# Design review: a minibinder for an HMG box protein from Allomyces macrogynus

The binder covered an aromatic patch ringed by basic side chains, spread over the helices and a lysine-rich loop of an HMG box domain-containing protein from Allomyces macrogynus. All structures and binding outcomes here were computed from models of the complex, and none was measured.

Target sequence: MPKAKSETATKRVRKEKAEKKPRAKKDPNKPKRPMTAFFIFSGEFRDQVKAQNPGATVGTVAKILGERWRNMGEAEKAPYALKVEQDKKRYETELAIYEANKSADAAQAEDAEEEDE

Starting binder, 66 residues: DSEFRRLMRRFIRLLENRPKDFERGIDLLIYIMDKYANAKSRREKREAIEELRDSVLYFEDKYADQ

In silico complex, binder last:
Amino acid sequence: MPKAKSETATKRVRKEKAEKKPRAKKDPNKPKRPMTAFFIFSGEFRDQVKAQNPGATVGTVAKILGERWRNMGEAEKAPYALKVEQDKKRYETELAIYEANKSADAAQAEDAEEEDE
Amino acid sequence: DSEFRRLMRRFIRLLENRPKDFERGIDLLIYIMDKYANAKSRREKREAIEELRDSVLYFEDKYADQ
């Protein structure tokens, strides 16, 4: 007298795949991206180049700054590369904290009851 | 590439509405355009595209609070 009792199908718990949509709205806690070496350089020398070229258009000054940067040697670029490296470290640290807080917020939302602890 | 052109147009539009940042943004735009035009490999072209995208996002974040 075997009872035809198969266990209800042992369904594998399928991990819910969350589809992430790009955010349209800025998160004020998101760290700001690092500046590039050229951006730092051009900010320091733009006024000097303008003074040396009275009446030059914005585009002409920009071209002069770019050409000067391209003609600079590594030793001359080194201070800017150092500033960028420091800013990258700042950004990576802030991003790591931001991502950790985001993961904690996600865990808290999932846990909404008493699962935690 | 059409992505590069879209990003350039988006950046110019951002800068045209913000005269205080126009000069600094144009410095960056012209520099990146030159990198893209002189790129010798697909990797170098993609690096220029990513740099342009990061620049656009940097300025968009700056203005999003306004």

Binder helix 2 lay across the target's helices, while helix 3 reached target Phe39 and Arg33. Each variant mutated the working design, meaning the best binder so far, and was compared with it.

## 1. Phe59Glu

After Phe59Glu, the binder was predicted to hold the target more loosely than the working design did. The helix 3 phenylalanine had packed against target Phe39, whereas glutamate found no steady partner, and binder Leu57 lost target Arg33. A carboxylate probably suited this aromatic surface poorly.

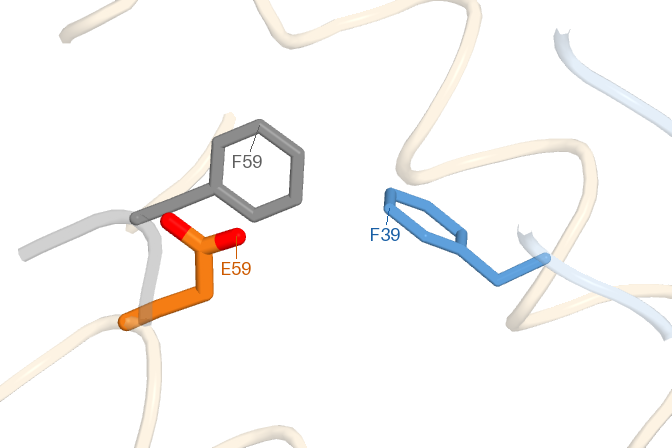
Phe59Glu beside target Phe39, with the old side chain gray, the new one orange and target residues blue. The close-ups each come from a single predicted structure, whose polar contacts are dashed; the text counts only contacts that most of the models share.

## 2. Arg24Lys, Leu28Thr, Leu57Lys, Tyr58Trp

I'd call Arg24Lys, Leu28Thr, Leu57Lys and Tyr58Trp a heavy loser for predicted binding. No reliable placement on the target emerged. Binder Arg24, Leu28 and Tyr58 had all touched target Phe39, so reshaping its surroundings may have been responsible, though Lys57 also put positive charge where leucine had met target Arg33.

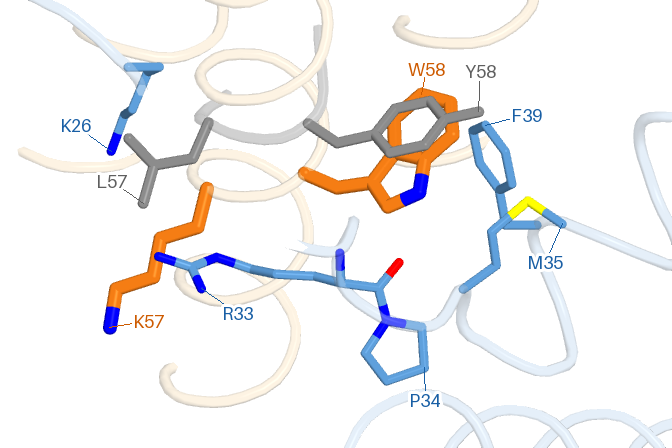
Tyr58Trp and Leu57Lys with target Arg33, Pro34, Met35 and Phe39.

## 3. Phe11Tyr

The binder was modified through Phe11Tyr, and its predicted affinity rose. Neither ring at this helix 1 position touched the target steadily, so the contacts did not explain the gain. Tyr11 entered the working design.

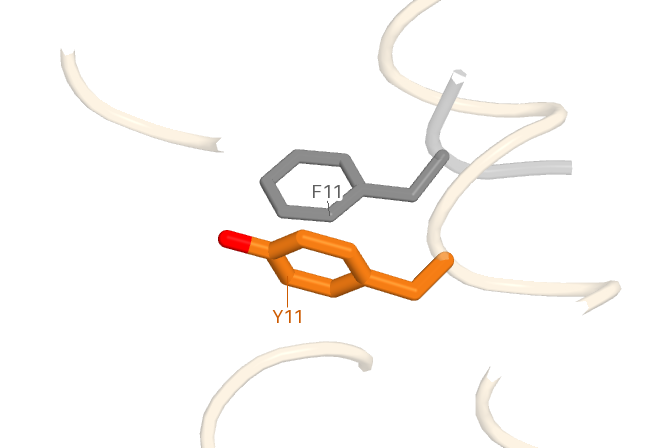
Phe11Tyr, with no target residue close enough to draw.

## 4. Glu23Leu

Predicted affinity following Glu23Leu turned out lower. Leucine preserved this helix 2 position's packing against target Arg46 and Val58 but gave up the salt bridges to Arg46 and Lys50. Binder Asp27 also lost target Ser42. This basic spot apparently wanted an acid.

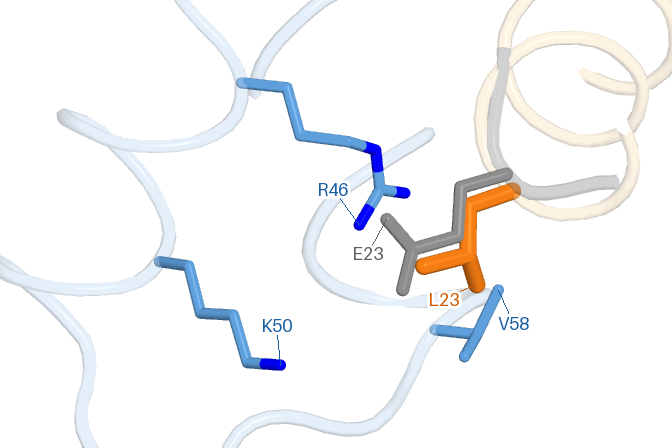
Glu23Leu with target Arg46, Lys50 and Val58.

## 5. Arg24Asn, Asp27Trp, Leu28Ile, Tyr31Met

After Arg24Asn, Asp27Trp, Leu28Ile and Tyr31Met, the modelled hold on the target was far looser. The binder's position became uncertain. These helix 2 mutations replaced the arginine that hydrogen-bonded to target Phe39's backbone, the leucine against its ring, an acid paired with target Arg46 and the tyrosine hydrogen-bonded to target Trp69. None could be blamed individually.

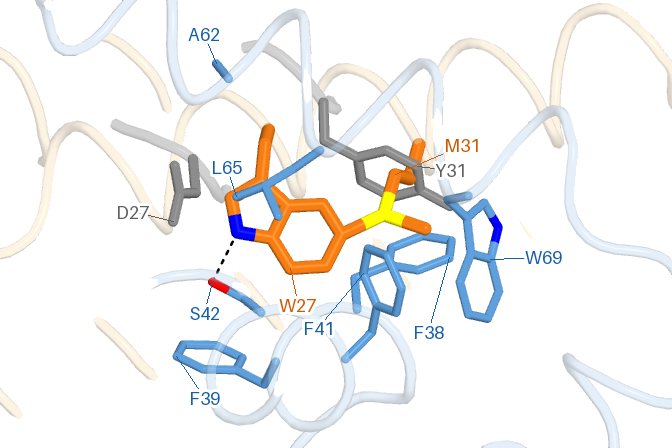
Asp27Trp and Tyr31Met with target Phe38, Ser42, Ala62 and Trp69.

## 6. Asp54Met

I'd call Asp54Met neutral for predicted binding. The helix 3 aspartate had only grazed target Arg33, and methionine made no lasting contact, so there was probably little to lose. Asp54 stayed.

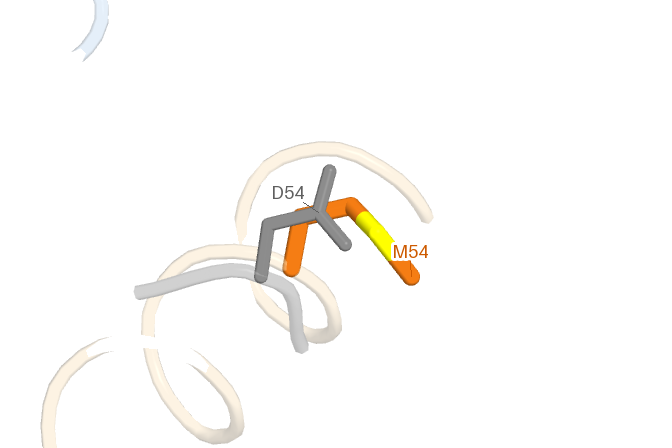
Asp54Met, with no target residue within drawing range.

## 7. Glu16Arg, Asn38Arg, Phe59Tyr, Tyr63Phe

The binder took on Glu16Arg, Asn38Arg, Phe59Tyr and Tyr63Phe, and its computed affinity rose. Arg38, on helix 2, newly packed against target Arg70 despite their like charges. Tyr59 stayed aromatic but only brushed target Phe39, and positions 16 and 63 had no steady contact before or after. The source of the gain was unclear, and all four were carried forward.

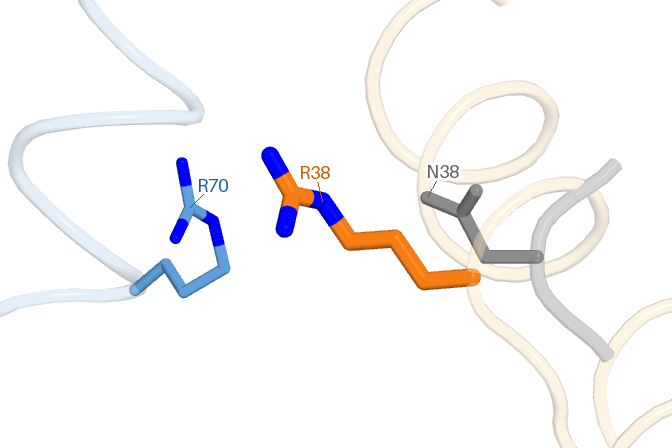
Asn38Arg beside target Arg70.

## 8. Glu23Arg, Arg24Glu, Ile30Asn, Asp65Val

Predicted affinity following Glu23Arg, Arg24Glu, Ile30Asn and Asp65Val turned out much lower. The model found no dependable binding arrangement. Arg23 would have faced target Arg46 and Lys50, probably repelling both, and Glu24 could not replace arginine's hydrogen-bond donors. The residues packed against target Ala62 and Lys63 (binder Ile30) and target Pro28 (binder Asp65) changed too.

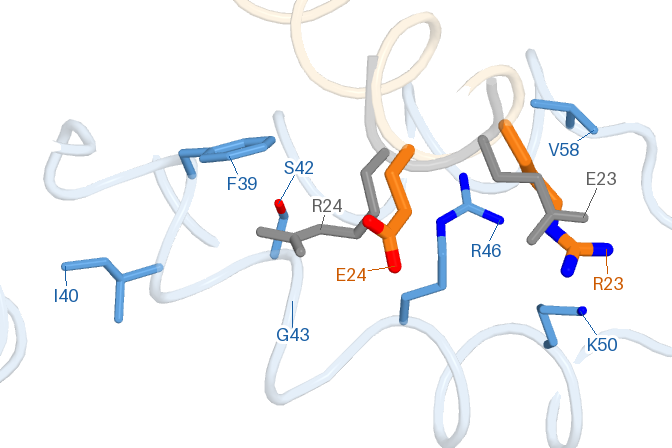
Arg24Glu and Glu23Arg laid onto the earlier design's pose, with target Phe39, Arg46, Lys50 and Val58.

## 9. Tyr36Phe

After Tyr36Phe, the binder was expected to hold on about as tightly as the working design. Although on helix 2, neither ring had steady contact with the target, which probably made the hydroxyl dispensable for binding. Tyr36 stayed.

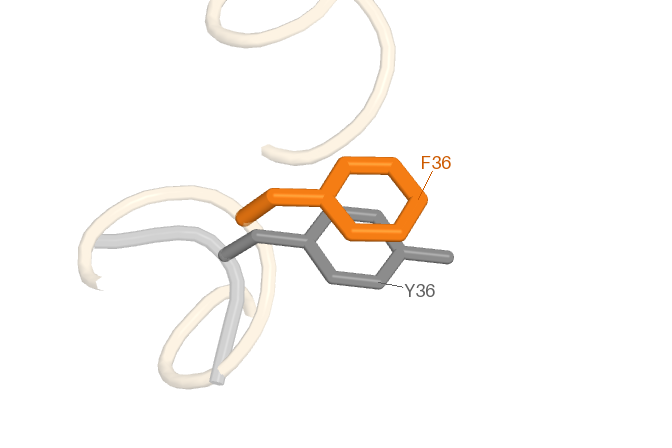
Tyr36Phe, with no target residue near enough to show.

## 10. Ile26Met, Tyr31Leu, Leu57His, Asp61Asn

I'd call Ile26Met, Tyr31Leu, Leu57His and Asp61Asn a clear-cut, large loser in the predictions. The complex could not be modelled with confidence. Leu31 lacked the ring and hydroxyl that had met target Phe38 and Trp69, and Asn61 lacked the charge that had paired with target Lys30 and Arg33. Altered packing at target Val58 and Arg33, from binder positions 26 and 57, may have contributed.

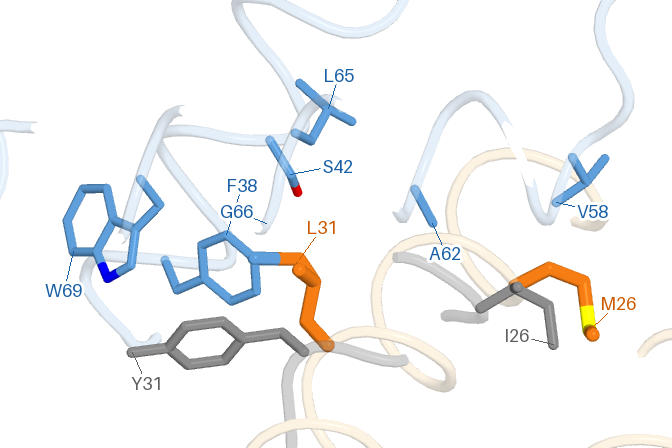
Tyr31Leu and Ile26Met with target Phe38, Val58 and Trp69.

## 11. Leu15Ile, Glu23Asp, Lys62Tyr, Asp65Asn

The binder was altered through Leu15Ile, Glu23Asp, Lys62Tyr and Asp65Asn, and its predicted affinity rose. Asp23 kept the salt bridge to target Arg46 and added a backbone hydrogen bond to it, while giving up Lys50. Position 15 remained out of contact.

On helix 3, Tyr62 packed against target Lys32, where lysine had made no steady contact. Asn65 also met Lys32 and hydrogen-bonded to the backbone of target Pro28 and Lys30. Binder Tyr58 and Asp61 gained packing against target Pro34 and Lys30, respectively, and binder Ala64 formed a backbone-to-backbone hydrogen bond with target Asp27. This fuller engagement of the loop plausibly helped, and all four mutations were kept.

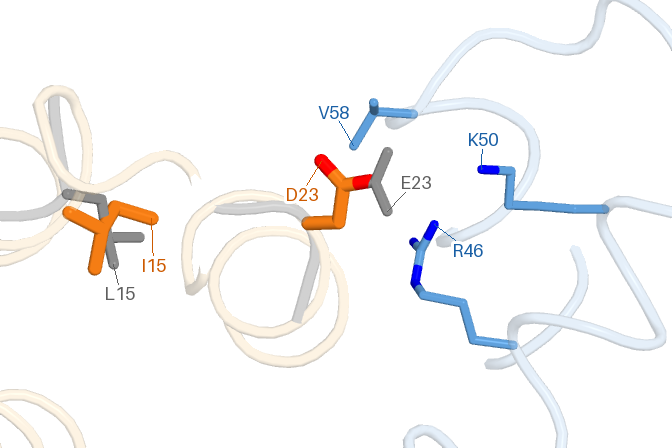
Glu23Asp and Leu15Ile, with target Arg46, Lys50 and Val58.

## 12. Leu28Phe, Ile30Tyr, Asp61Glu, Phe63Tyr

Computed affinity following Leu28Phe, Ile30Tyr, Asp61Glu and Phe63Tyr turned out far lower. Phe28 no longer packed against target Phe39, and Glu61 kept target Arg33 but lost Lys30. Tyr30 additionally reached target Gly59, while Tyr63 had no steady partner. Binder Tyr31 lost its hydrogen bond to target Trp69, and binder Tyr58 left target Pro34 and Phe39. The bulkier helix 2 residues may have spoiled the fit.

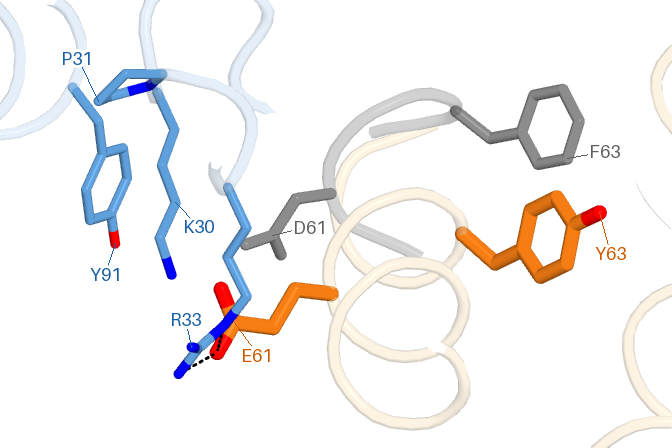
Asp61Glu and Phe63Tyr with target Lys30, Pro31, Arg33 and Tyr91.

## 13. Asp34Tyr, Arg38Lys, Leu57Gln, Asn65Arg

After Asp34Tyr, Arg38Lys, Leu57Gln and Asn65Arg, the predicted grip was much looser. The binder shifted on the target. Tyr34 packed against target Arg70 as Lys38 let go of it, Gln57 only skimmed target Arg33, and Arg65 lost asparagine's hydrogen bonds, perhaps repelled by the basic loop. Binder Tyr31's hydrogen bond and part of binder Tyr58's packing also disappeared.

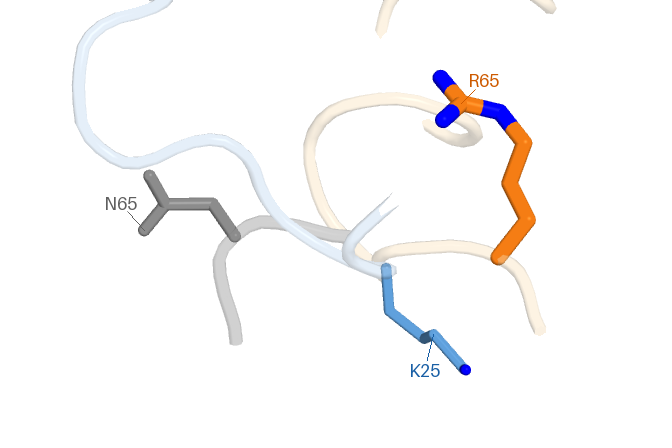
Asn65Arg near target Lys25, with the old binder laid onto the new pose.

## 14. Asp27Trp, Arg38Trp, Tyr59Met, Asn65Phe

I'd call Asp27Trp, Arg38Trp, Tyr59Met and Asn65Phe a major loser for modelled binding. Trp27 packed broadly and hydrogen-bonded to target Val58's backbone, but sacrificed the salt bridge to target Arg46. Phe65 lay against the target loop without asparagine's hydrogen bonds, while Trp38 and Met59 only grazed target Arg70 and Phe39. The added packing apparently could not repay what was lost.

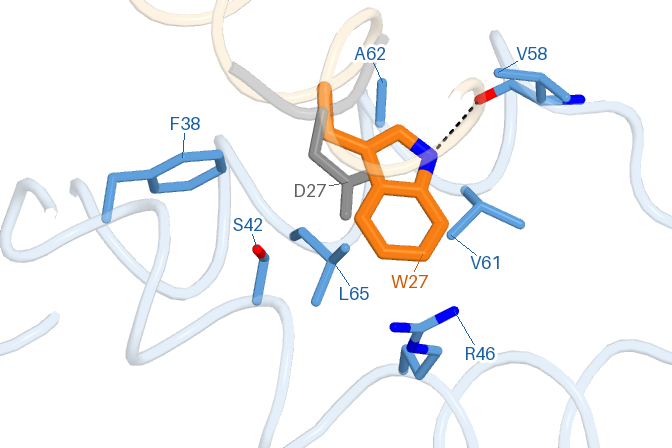
Asp27Trp with target Ser42, Arg46, Val58, Ala62 and Leu65.

## 15. Tyr62Ala

The binder was trimmed through Tyr62Ala, and its predicted affinity fell. Alanine lost the ring's packing against target Lys32. Binder Asp61 also lost its packing against target Lys30, and the hydrogen bonds from binder Ala64 and Asn65 to target Asp27 and Pro28 vanished. This single mutation suggested that Tyr62 steadied its neighbors against the loop.

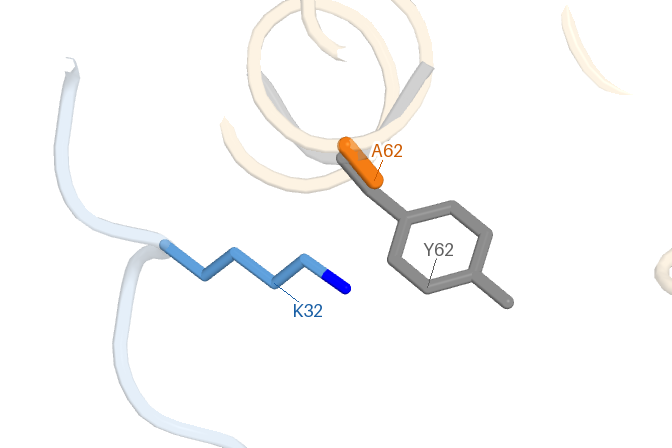
Tyr62Ala beside target Lys32.

## 16. Leu28Pro, Arg38Met, Tyr59His, Gln66Leu

Predicted affinity following Leu28Pro, Arg38Met, Tyr59His and Gln66Leu turned out lower. Pro28 and His59 packed against target Phe39, Met38 retained target Arg70, and terminal Leu66 remained peripheral. However, binder Asp23 lost its salt bridge to target Arg46, possibly because proline, lacking a backbone NH, distorted helix 2.

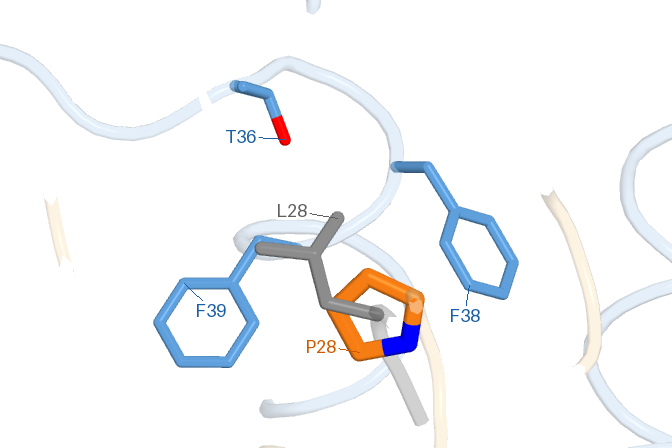
Leu28Pro with target Thr36, Phe38 and Phe39.

## 17. Arg24Met, Ile26Asp, Leu28Ala, Tyr59Asn

After Arg24Met, Ile26Asp, Leu28Ala and Tyr59Asn, the binder was expected to hold on far more loosely. No trustworthy docked structure resulted. Met24 could not donate arginine's hydrogen bond, Ala28 and Asn59 offered target Phe39 less hydrophobic surface, and Asp26 put charge where isoleucine had met target Val58. Any of these could have mattered.

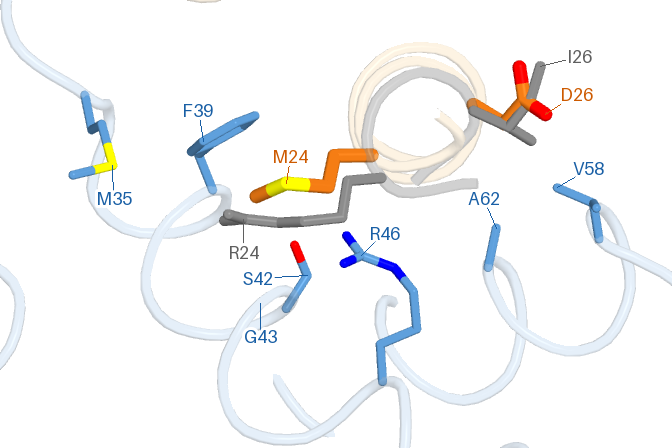
Arg24Met and Ile26Asp with target Phe39, Gly43, Arg46 and Val58.

## 18. Tyr31Phe, Leu57Arg, Tyr58Glu, Gln66Leu

I'd call Tyr31Phe, Leu57Arg, Tyr58Glu and Gln66Leu a substantial loser for predicted binding. Phe31 still packed against target Phe38 and Trp69 but could not hydrogen-bond. Glu58 only brushed the loop, where tyrosine had spanned target Arg33, Pro34, Met35 and Phe39. Arg57 and Leu66 had no steady contact, and binder Asp61 lost its packing. Helix 3 seemed to have loosened from the target.

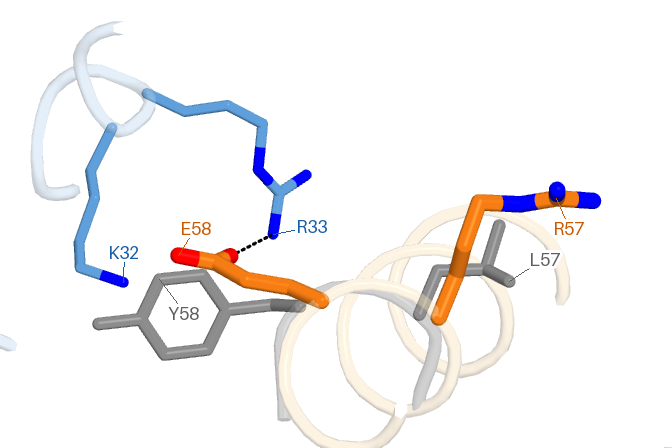
Tyr58Glu and Leu57Arg near target Lys32 and Arg33, with the old binder laid onto the new pose.

## What the predictions favored

The best design was variant 11, which also carried the mutations of variants 3 and 7. Its interface was modelled with confidence, and its predicted binding was far better than the starting binder's.

Final binder: DSEFRRLMRRYIRLIRNRPKDFDRGIDLLIYIMDKYARAKSRREKREAIEELRDSVLYYEDYFANQ

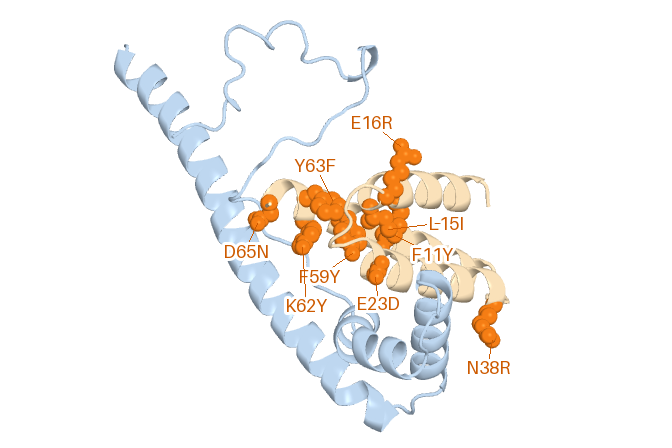
The final complex, with the target pale blue, the binder pale orange and side chains differing from the start as orange spheres.

Single mutations gave the firmest lessons. The predictions favored an acid at binder position 23 facing target Arg46, tyrosine at 62 against target Lys32, and an aromatic residue over glutamate at 59. They also favored Tyr11, for reasons the contacts left open.

The remaining preferences were inferred from grouped mutations. On helix 2, the models favored Arg24 bonding to target Phe39's backbone, Leu28 against its ring, Asp27 paired with target Arg46, and Tyr31 with its hydroxyl at target Trp69. Aliphatic Ile26 and Ile30 covered target Val58 and Ala62. On helix 3, the models favored Leu57 and Tyr58 for packing, Asp61 for target Lys30 and Arg33, and Asn65 for the loop's backbone.

The changes to avoid, by these predictions, were replacing Arg24 or Tyr31, putting proline or large rings in the middle of helix 2, trading salt bridges and hydrogen bonds for bulk, and aiming positive charge at target Arg46 or the basic loop.